Mutations in a minibinder against a Didymellaceae kinesin light chain

The starting design is an 86-residue helical minibinder that rests its third and fourth helices against a kinesin light chain from Didymellaceae, possibly a single domain of that protein. Every structure here is a prediction, and every outcome is computed from those structures rather than measured.

Target sequence: MVMGSKHVDTLTSMSNLALALQHQGKYKRAERLSQQSLDGFRETLGKQHPSTLTSMYNLAVVLQCQGRYEKSEELYRQSLRGKAEEIGWNHPSTLMGIDGLASVLQCQGKRAESEQLYRQFEK

Starting binder sequence: MSRRERRRRARRVARRYGRRFDRAYRRNDIEGLKRAVKQFLRALFALFDISPDDQTFLLINVGRFRSPARYRRFFRDLYRYYVEEA

The two are predicted to dock like this:
Amino acid sequence: MVMGSKHVDTLTSMSNLALALQHQGKYKRAERLSQQSLDGFRETLGKQHPSTLTSMYNLAVVLQCQGRYEKSEELYRQSLRGKAEEIGWNHPSTLMGIDGLASVLQCQGKRAESEQLYRQFEK
Amino acid sequence: MSRRERRRRARRVARRYGRRFDRAYRRNDIEGLKRAVKQFLRALFALFDISPDDQTFLLINVGRFRSPARYRRFFRDLYRYYVEEA
Repeated sequence: MVMGSKHVDTLTSMSNLALALQHQGKYKRAERLSQQSLDGFRETLGKQHPSTLTSMYNLAVVLQCQGRYEKSEELYRQSLRGKAEEIGWNHPSTLMGIDGLASVLQCQGKRAESEQLYRQFEK
Repeated sequence: MSRRERRRRARRVARRYGRRFDRAYRRNDIEGLKRAVKQFLRALFALFDISPDDQTFLLINVGRFRSPARYRRFFRDLYRYYVEEA
């Protein structure tokens, strides 16, 4: 089976629709589409591909909005680790991923850990 | 384009949008800060052939910053990575 631009475009469209559904408060459907998009990217492009890592981040955002902080944190950490491995800890995309993780830690009342993340990367 | 020419252009871009950023920062203008950072990002996307996935990721998440300090840190992160890079 050949992975073409049409399949990737479909997965990207699913991710965008999920964000729109999230903004409309349709959280369960947003999660389902976000998960399907992530699964599709992982299968077609691999675990470490930028689209796959971004889709992990997007699903983490959807779960965070639902108050599902533990699962959200897990996905933020996976996305962050993947970006750090591929483009390094100093890359702006990786530093942005730290913001997502810090945000969900604050939602969980883990403010000290959240602040520690920023101190690790201030230098 | 040569590495030296790209670095020179990145420095000019950083100065241009840095001035806009500083004005917004002095006025505590969050929307102005966001605009200046996004303008800086877009100029960098053109200079460094940044992937569409990274472009979308960065632009969306800059919109989620809530404080002037966070915008200033991110502007500095961009400067360090794209203007000062080794």

Helix 3 of the binder lies across target Ser51, Thr54, Tyr57, Pro92, Ser93 and Met96. Helix 4 also covers target Pro92 and Met96, reaches Asn90, His91, Leu95 and Tyr118, and forms salt bridges with Asp99 and Glu122. Each mutant is compared with the parent sequence, meaning the best design up to that point.

(1) The first mutant changes Asp54 to Thr, Phe57 to Ser and Phe65 to Asn, all in helix 3. Asp54 hydrogen-bonds to target Ser93, Phe57 packs against target Thr54, Tyr57, Ser93 and Met96, and Phe65 lies on target Met96. The calculation strongly disfavors the combination. No reliable binding arrangement emerges, probably because small polar groups cannot cover the surface that two aromatic rings did, although the three effects cannot be separated.

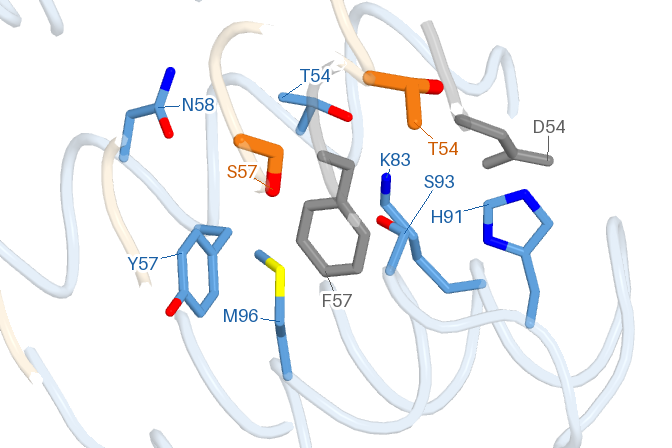
Phe57 to Ser and Asp54 to Thr near target Tyr57, Ser93 and Met96, with old side chains gray, new ones orange and target residues blue. In every panel, a dashed line is a polar contact in that particular model; the text counts only contacts that most of the models share.

(2) Phe74, which packs from helix 4 onto target Pro92 and Met96, is changed to Met. The calculation is indifferent, and the parent sequence stays. Met74 keeps the contact with target Met96 but not Pro92, suggesting that a flexible nonpolar chain can stand in for the ring.

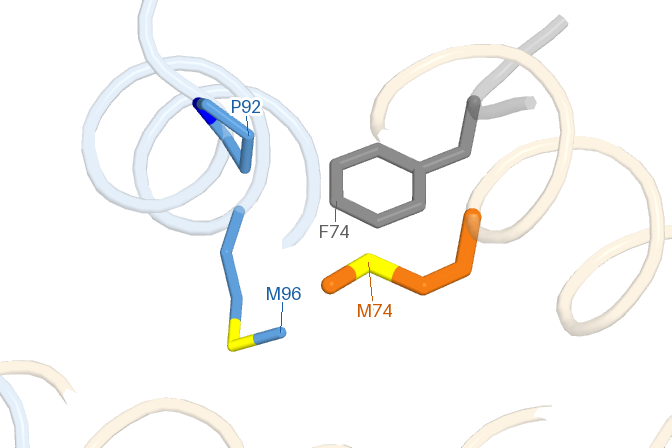
Phe74 to Met beside target Pro92 and Met96.

(3) Three mutations come together: Leu58 to Ala and Asn61 to Asp in helix 3, and Leu78 to Glu in helix 4. Both leucines rest on target Pro92, while Asn61 packs against target Tyr57 and Met96 and hydrogen-bonds to the tyrosine. This mutant is heavily disfavored. It cannot be placed on the target with confidence, plausibly because it removes nonpolar bulk and brings two negative charges to a largely hydrophobic patch.

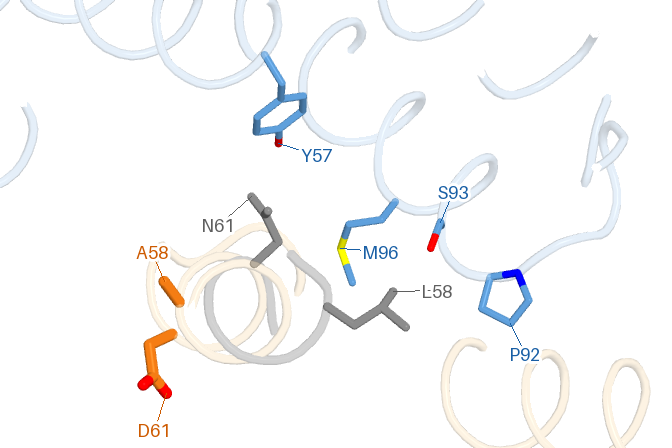
Asn61 to Asp and Leu58 to Ala, overlaid on the parent's pose, near target Tyr57, Pro92, Ser93 and Met96.

(4) Phe74 to Tyr adds a hydroxyl to the ring that sits on target Pro92 and Met96. The mutation is disfavored by the calculation. Tyr74 still packs on target Met96, but trades packing on Pro92 for a hydrogen bond to its backbone. Since Met74 also gives up that packing and is tolerated, the likelier cost is fitting a polar group into a nonpolar site.

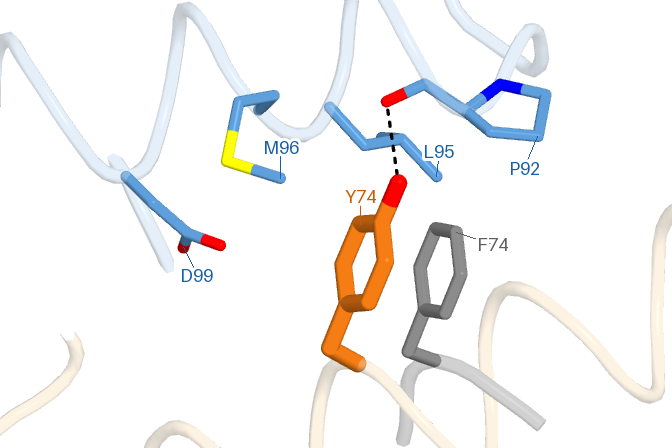
Phe74 to Tyr among target Pro92, Leu95, Met96 and Asp99.

(5) Arg70 in helix 4, which packs against target Asp99 and forms a salt bridge with it, becomes Asn. The calculation favors this mutant, and it becomes the parent sequence. Asn70 only grazes target Tyr118, while binder Phe65 gains a contact with target Asp99. The shorter side chain may leave room for that ring, but the contacts do not clearly explain a gain that costs a salt bridge.

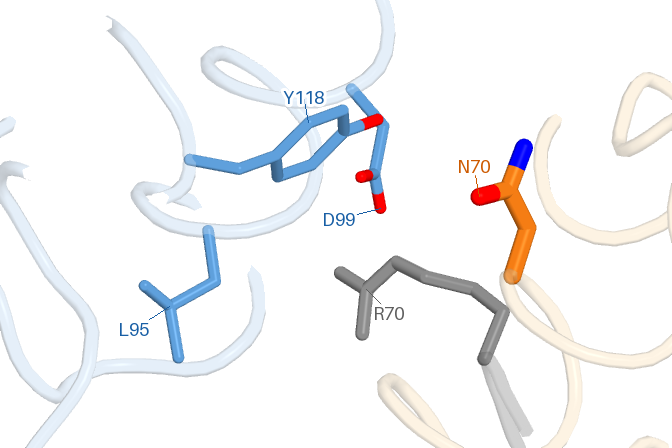
Arg70 to Asn near target Leu95, Asp99 and Tyr118.

(6) Glu5 to Thr in helix 1 and Asn28 to Arg in a loop alter residues with no lasting target contact. The pair is neither favored nor disfavored and is not retained. The replacements also stay off the target, which probably accounts for the result.

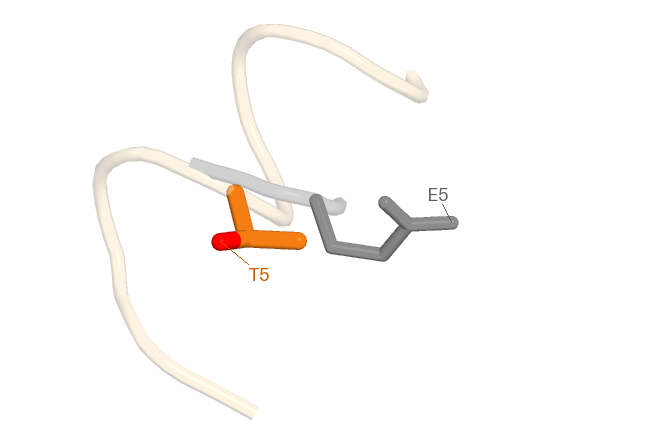
Glu5 to Thr, with no target residue close enough to draw.

(7) This mutant takes Phe65 to Leu, Asn70 back to Arg, and Asp77 to Asn. In the parent, Phe65 packs on target Met96 and Asp99, Asn70 brushes target Tyr118, and Asp77 lies against target Leu95. The set is favored by the calculation, and all three mutations are carried forward. Leu65 keeps both contacts, Arg70 regains its salt bridge to target Asp99, and binder Arg73 pairs with target Glu122. Asn77 stays on target Leu95 and adds a hydrogen bond to the backbone of Asn90. An amide can donate to a backbone carbonyl where a carboxylate cannot, which may help, but no mutation is isolated here.

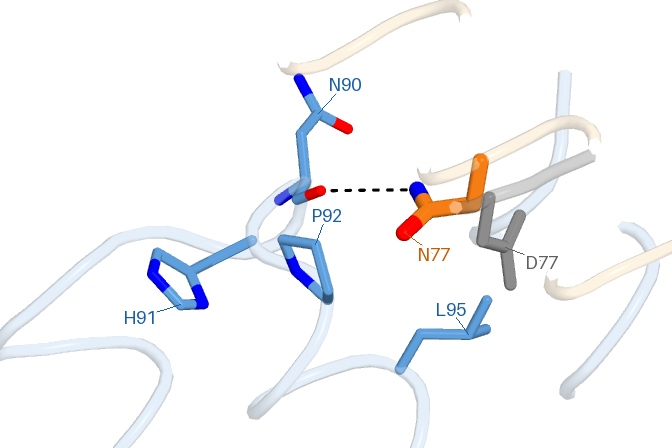
Asp77 to Asn beside target Asn90, His91, Pro92 and Leu95.

(8) Helix 4 receives Arg70 to Glu, Arg80 to Val and Tyr81 to Phe. Arg70 pairs with target Asp99, Arg80 skims target Lys123, and Tyr81 covers target Asn90, His91 and Pro92. The mutant is disfavored by a wide margin. Phe81 preserves the tyrosine's packing, but Glu70 and Val80 hold no contact. Binder Arg73 switches from target Glu122 to Asp99, Leu58 leaves target Met96, Leu65 leaves target Asp99, and Ile60 picks up target Asn16. Repulsion between Glu70 and target Asp99 is a likely contributor.

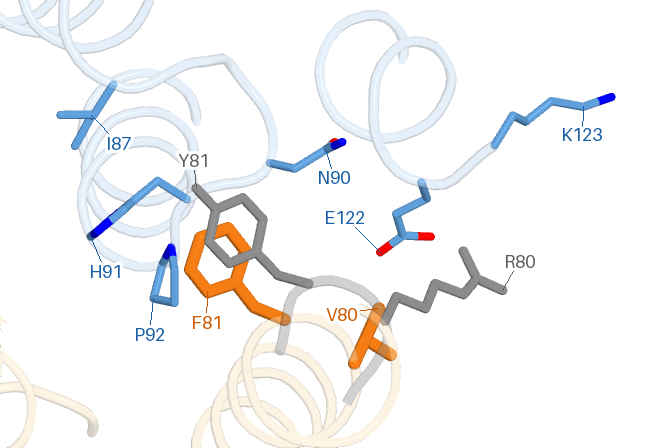
Tyr81 to Phe and Arg80 to Val near target Asn90, His91, Pro92, Glu122 and Lys123.

(9) Asn61 to Leu, Arg70 to Met and Leu78 to Ile are made together. The old residues touch target Tyr57 and Met96, Asp99, and Pro92, respectively. The calculation strongly disfavors the result. The binder shifts, with Leu61 now on target Thr54, Ser93 and Met96, Met70 against Asp99 without a charge pair, and Ile78 still on Pro92. Binder Phe57 slides from target Thr54 and Tyr57 to Pro50, and Asp54 loses its hydrogen bond to target Ser93. Displacement of helix 3 probably outweighs the new contacts, including a salt bridge from Arg73 to target Asp99.

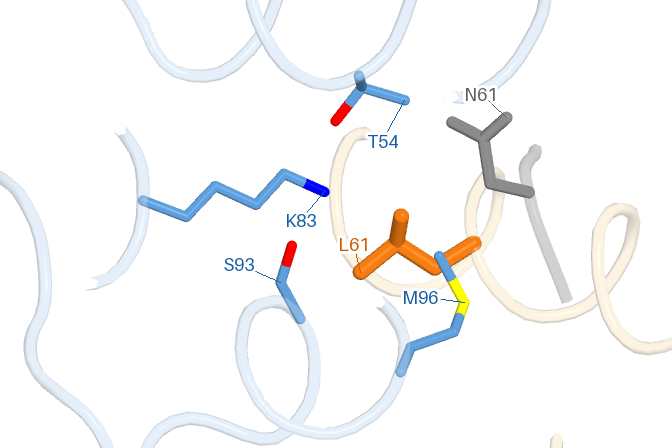
Asn61 to Leu, with the parent overlaid on the mutant's pose, near target Thr54, Lys83, Ser93 and Met96.

(10) Asp29 to Ser in a loop, Ala36 to Thr in helix 2 and Ala86 to Asn at the C-terminus all replace residues that do not engage the target. The calculation shows no real preference, so the parent stands. The new residues likewise make no steady contact, and added packing of binder Asn77 on target Pro92 brings no evident benefit.

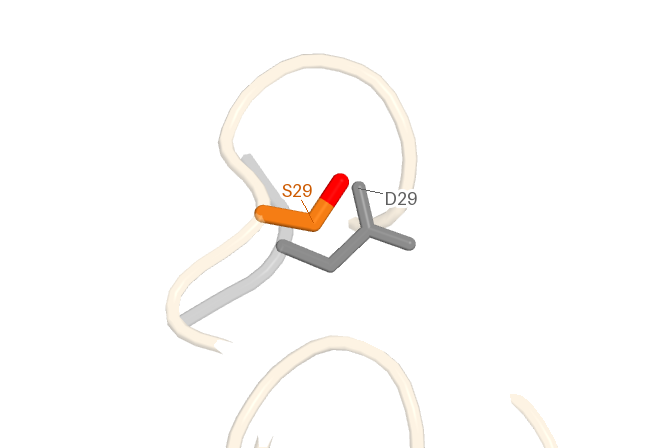
Asp29 to Ser, with no target residue within drawing range.

(11) Glu85, at the end of helix 4 and without a stable target contact, is changed to Leu. The outcome is neutral and the mutation is dropped. Leu85 reaches target Asn90, but a nonpolar contact with this polar loop residue seems to add little.

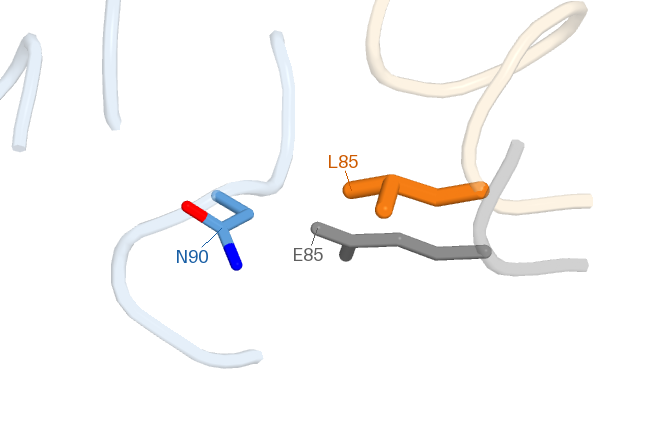
Glu85 to Leu beside target Asn90.

(12) Arg64 to Ile replaces a helix 3 residue that packs on target Val61 and hydrogen-bonds to target Gln64 and Tyr76. Mutant and parent are about equally favored, and the parent is kept. Ile64 retains only the Val61 contact, while binder Leu58 and Leu65 lose target Met96 and Asp99, respectively. The hydrogen bonds thus appear dispensable when the packing on target Val61 remains.

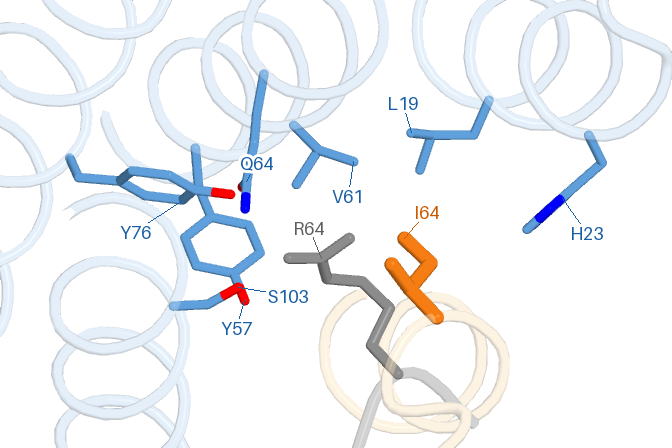
Arg64 to Ile near target Tyr57, Val61, Gln64 and Tyr76.

(13) Arg70, the salt-bridge partner of target Asp99, is changed to Gln. The calculation disfavors the substitution. Gln70 makes only glancing contact with target Tyr118, binder Arg73 takes over the bridge to Asp99, and Leu58 loses target Met96. Because the similar Asn70 is favored in mutant 5, the missing charge cannot be the whole explanation. The value of Arg70 may depend on positions 65 and 77, which differ between the two parents.

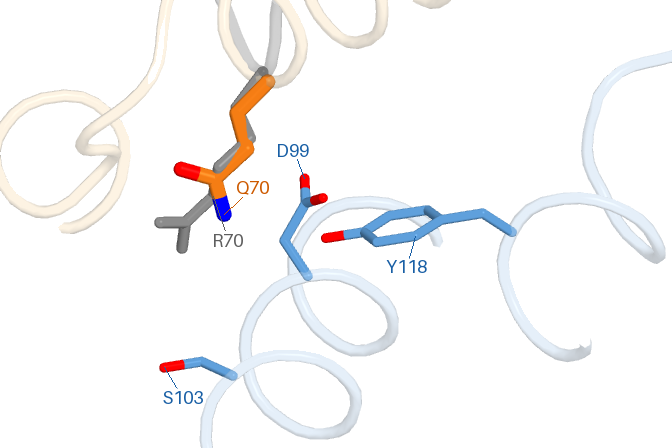
Arg70 to Gln near target Asp99, Ser103 and Tyr118.

(14) Asp53 to Thr and Arg64 to Val both fall in helix 3. Asp53 lightly touches target His49, Pro50 and Ser51, and Arg64 engages target Val61, Gln64 and Tyr76. This pair is disfavored. Thr53 grazes target Ser51 and Thr54, Val64 has no lasting contact, and Leu58 and Leu65 lose the same contacts as in mutant 12. Unlike Ile, Val may be too short to reach target Val61, though Thr53 could share the responsibility.

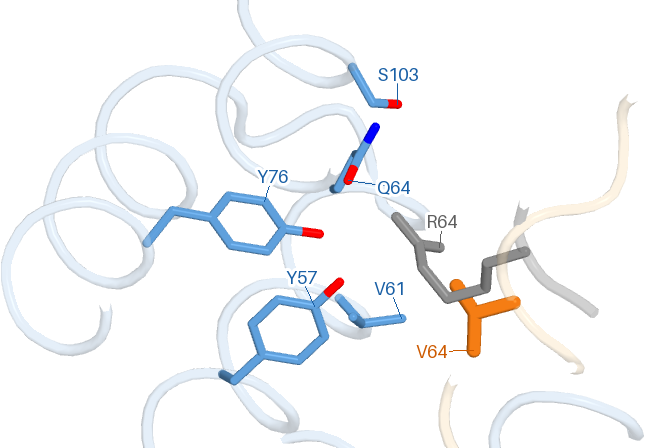
Arg64 to Val near target Val61, Gln64 and Tyr76.

(15) The mutations are Val62 to Ala, Leu65 to Glu and Glu85 to Phe. Val62 just reaches target Met96, Leu65 packs on target Met96 and Asp99, and Glu85 is free of the target. The calculation favors the parent over this mutant. None of the replacements holds a contact, binder Leu58 loses target Met96, and Phe74 loses target Pro92. Binder Arg66 moves onto target Met96 and Asp99, and Asn61 hydrogen-bonds to target Tyr57, evidently without compensating. Glu65 is the likeliest cause, as it puts an acid in place of nonpolar packing beside target Asp99.

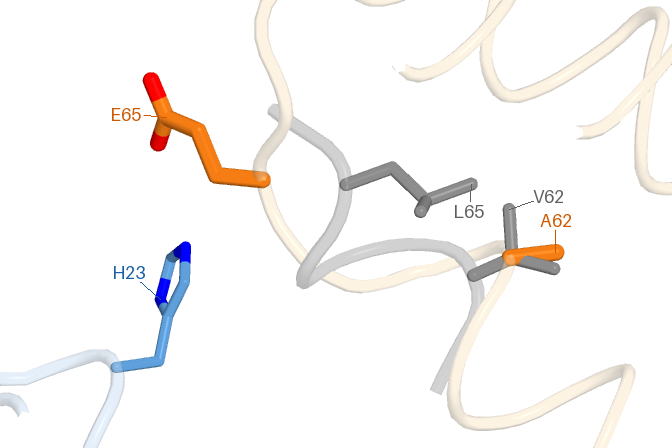
Leu65 to Glu and Val62 to Ala, with the parent overlaid on the mutant's pose and target His23 drawn.

(16) Arg80 in helix 4, in marginal contact with target Lys123, becomes Met. The change is neutral in the calculation and is not adopted. Met80 stays clear of the target. Binder Arg73 exchanges its salt bridge with target Glu122 for packing on Leu95, and Asn77 gains target Pro92. Position 80 appears to contribute little, so Val80 is an unlikely main cause of the decline in mutant 8.

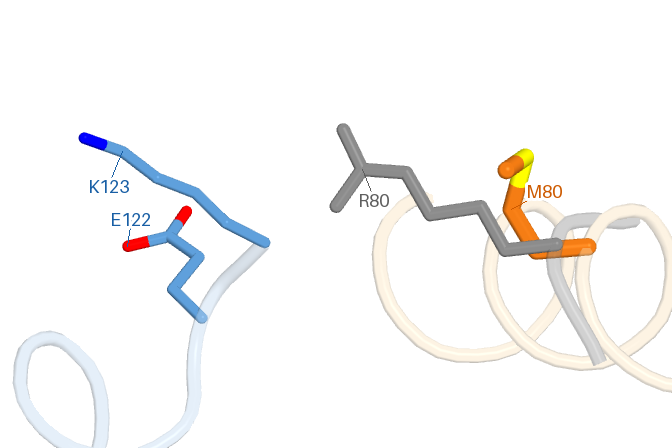
Arg80 to Met near target Glu122 and Lys123.

(17) Thr56 to Asp and Ile60 to Thr alter helix 3, where Thr56 brushes target Asn16 and Ile60 packs on target Leu19. The calculation favors the pair, and both are kept. Asp56 makes no steady contact and Thr60 only skims target Leu19. Polar residues may suit this exposed edge, but the contacts do not explain the gain.

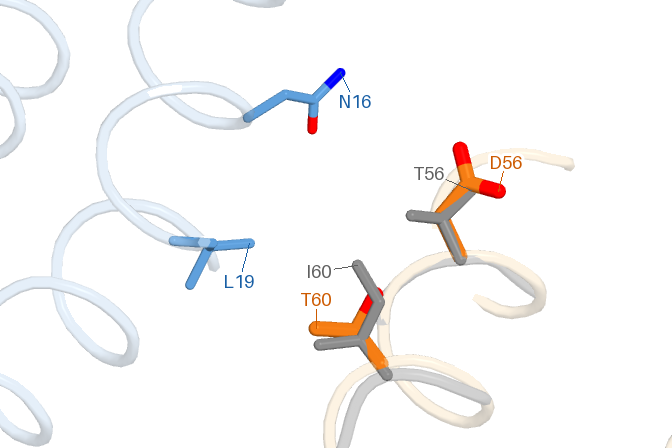
Ile60 to Thr and Thr56 to Asp near target Asn16 and Leu19.

Mutant 17 is the best design overall, strongly favored over the start and with a confidently predicted interface. Its net mutations are Thr56 to Asp, Ile60 to Thr, Phe65 to Leu and Asp77 to Asn.

Final binder sequence: MSRRERRRRARRVARRYGRRFDRAYRRNDIEGLKRAVKQFLRALFALFDISPDDQDFLLTNVGRLRSPARYRRFFRNLYRYYVEEA

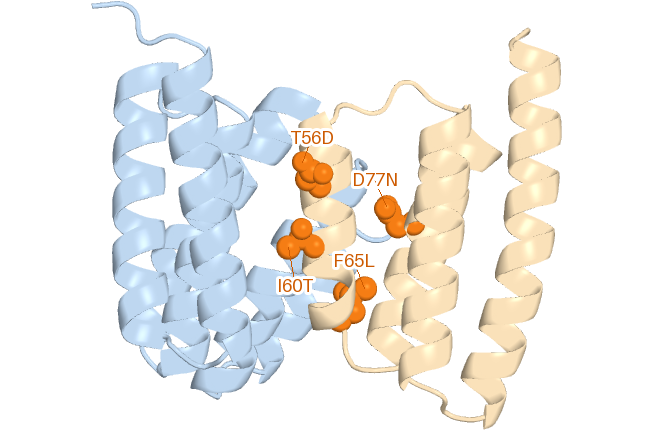
The final complex, with the target pale blue, the binder pale orange and side chains that differ from the start as orange spheres.

The predictions favor a binder that covers target Pro92 and Met96, and the neighboring Tyr57, with hydrophobic side chains. Binder Phe57, Leu58, Leu65, Phe74, Leu78, Tyr81 and Tyr82 supply this cover, although most of the evidence comes from combined mutations. Position 74 accepts Phe or Met, and position 64 accepts Arg or Ile, both long enough to reach target Val61.

Around this core, the favored design has Asn61 against target Tyr57, Asp54 hydrogen-bonded to target His91 and Ser93, and Asn77 bonded to the backbone of target Asn90. Arg70 and Arg73 meet target Asp99 and Glu122, with the benefit of Arg70 depending on its surroundings. The polar pair Asp56 and Thr60 is preferred at the edge, while the changes at positions 5, 28, 29, 36, 80, 85 and 86 that are tested apart from the core make little difference.

The predictions disfavor Tyr at position 74 and, in the later parent, Gln at 70. They also disfavor combinations that put small or polar residues in place of the hydrophobic core, bring acids near target Pro92, Met96 or Asp99, or move Phe57 off target Thr54 and Tyr57.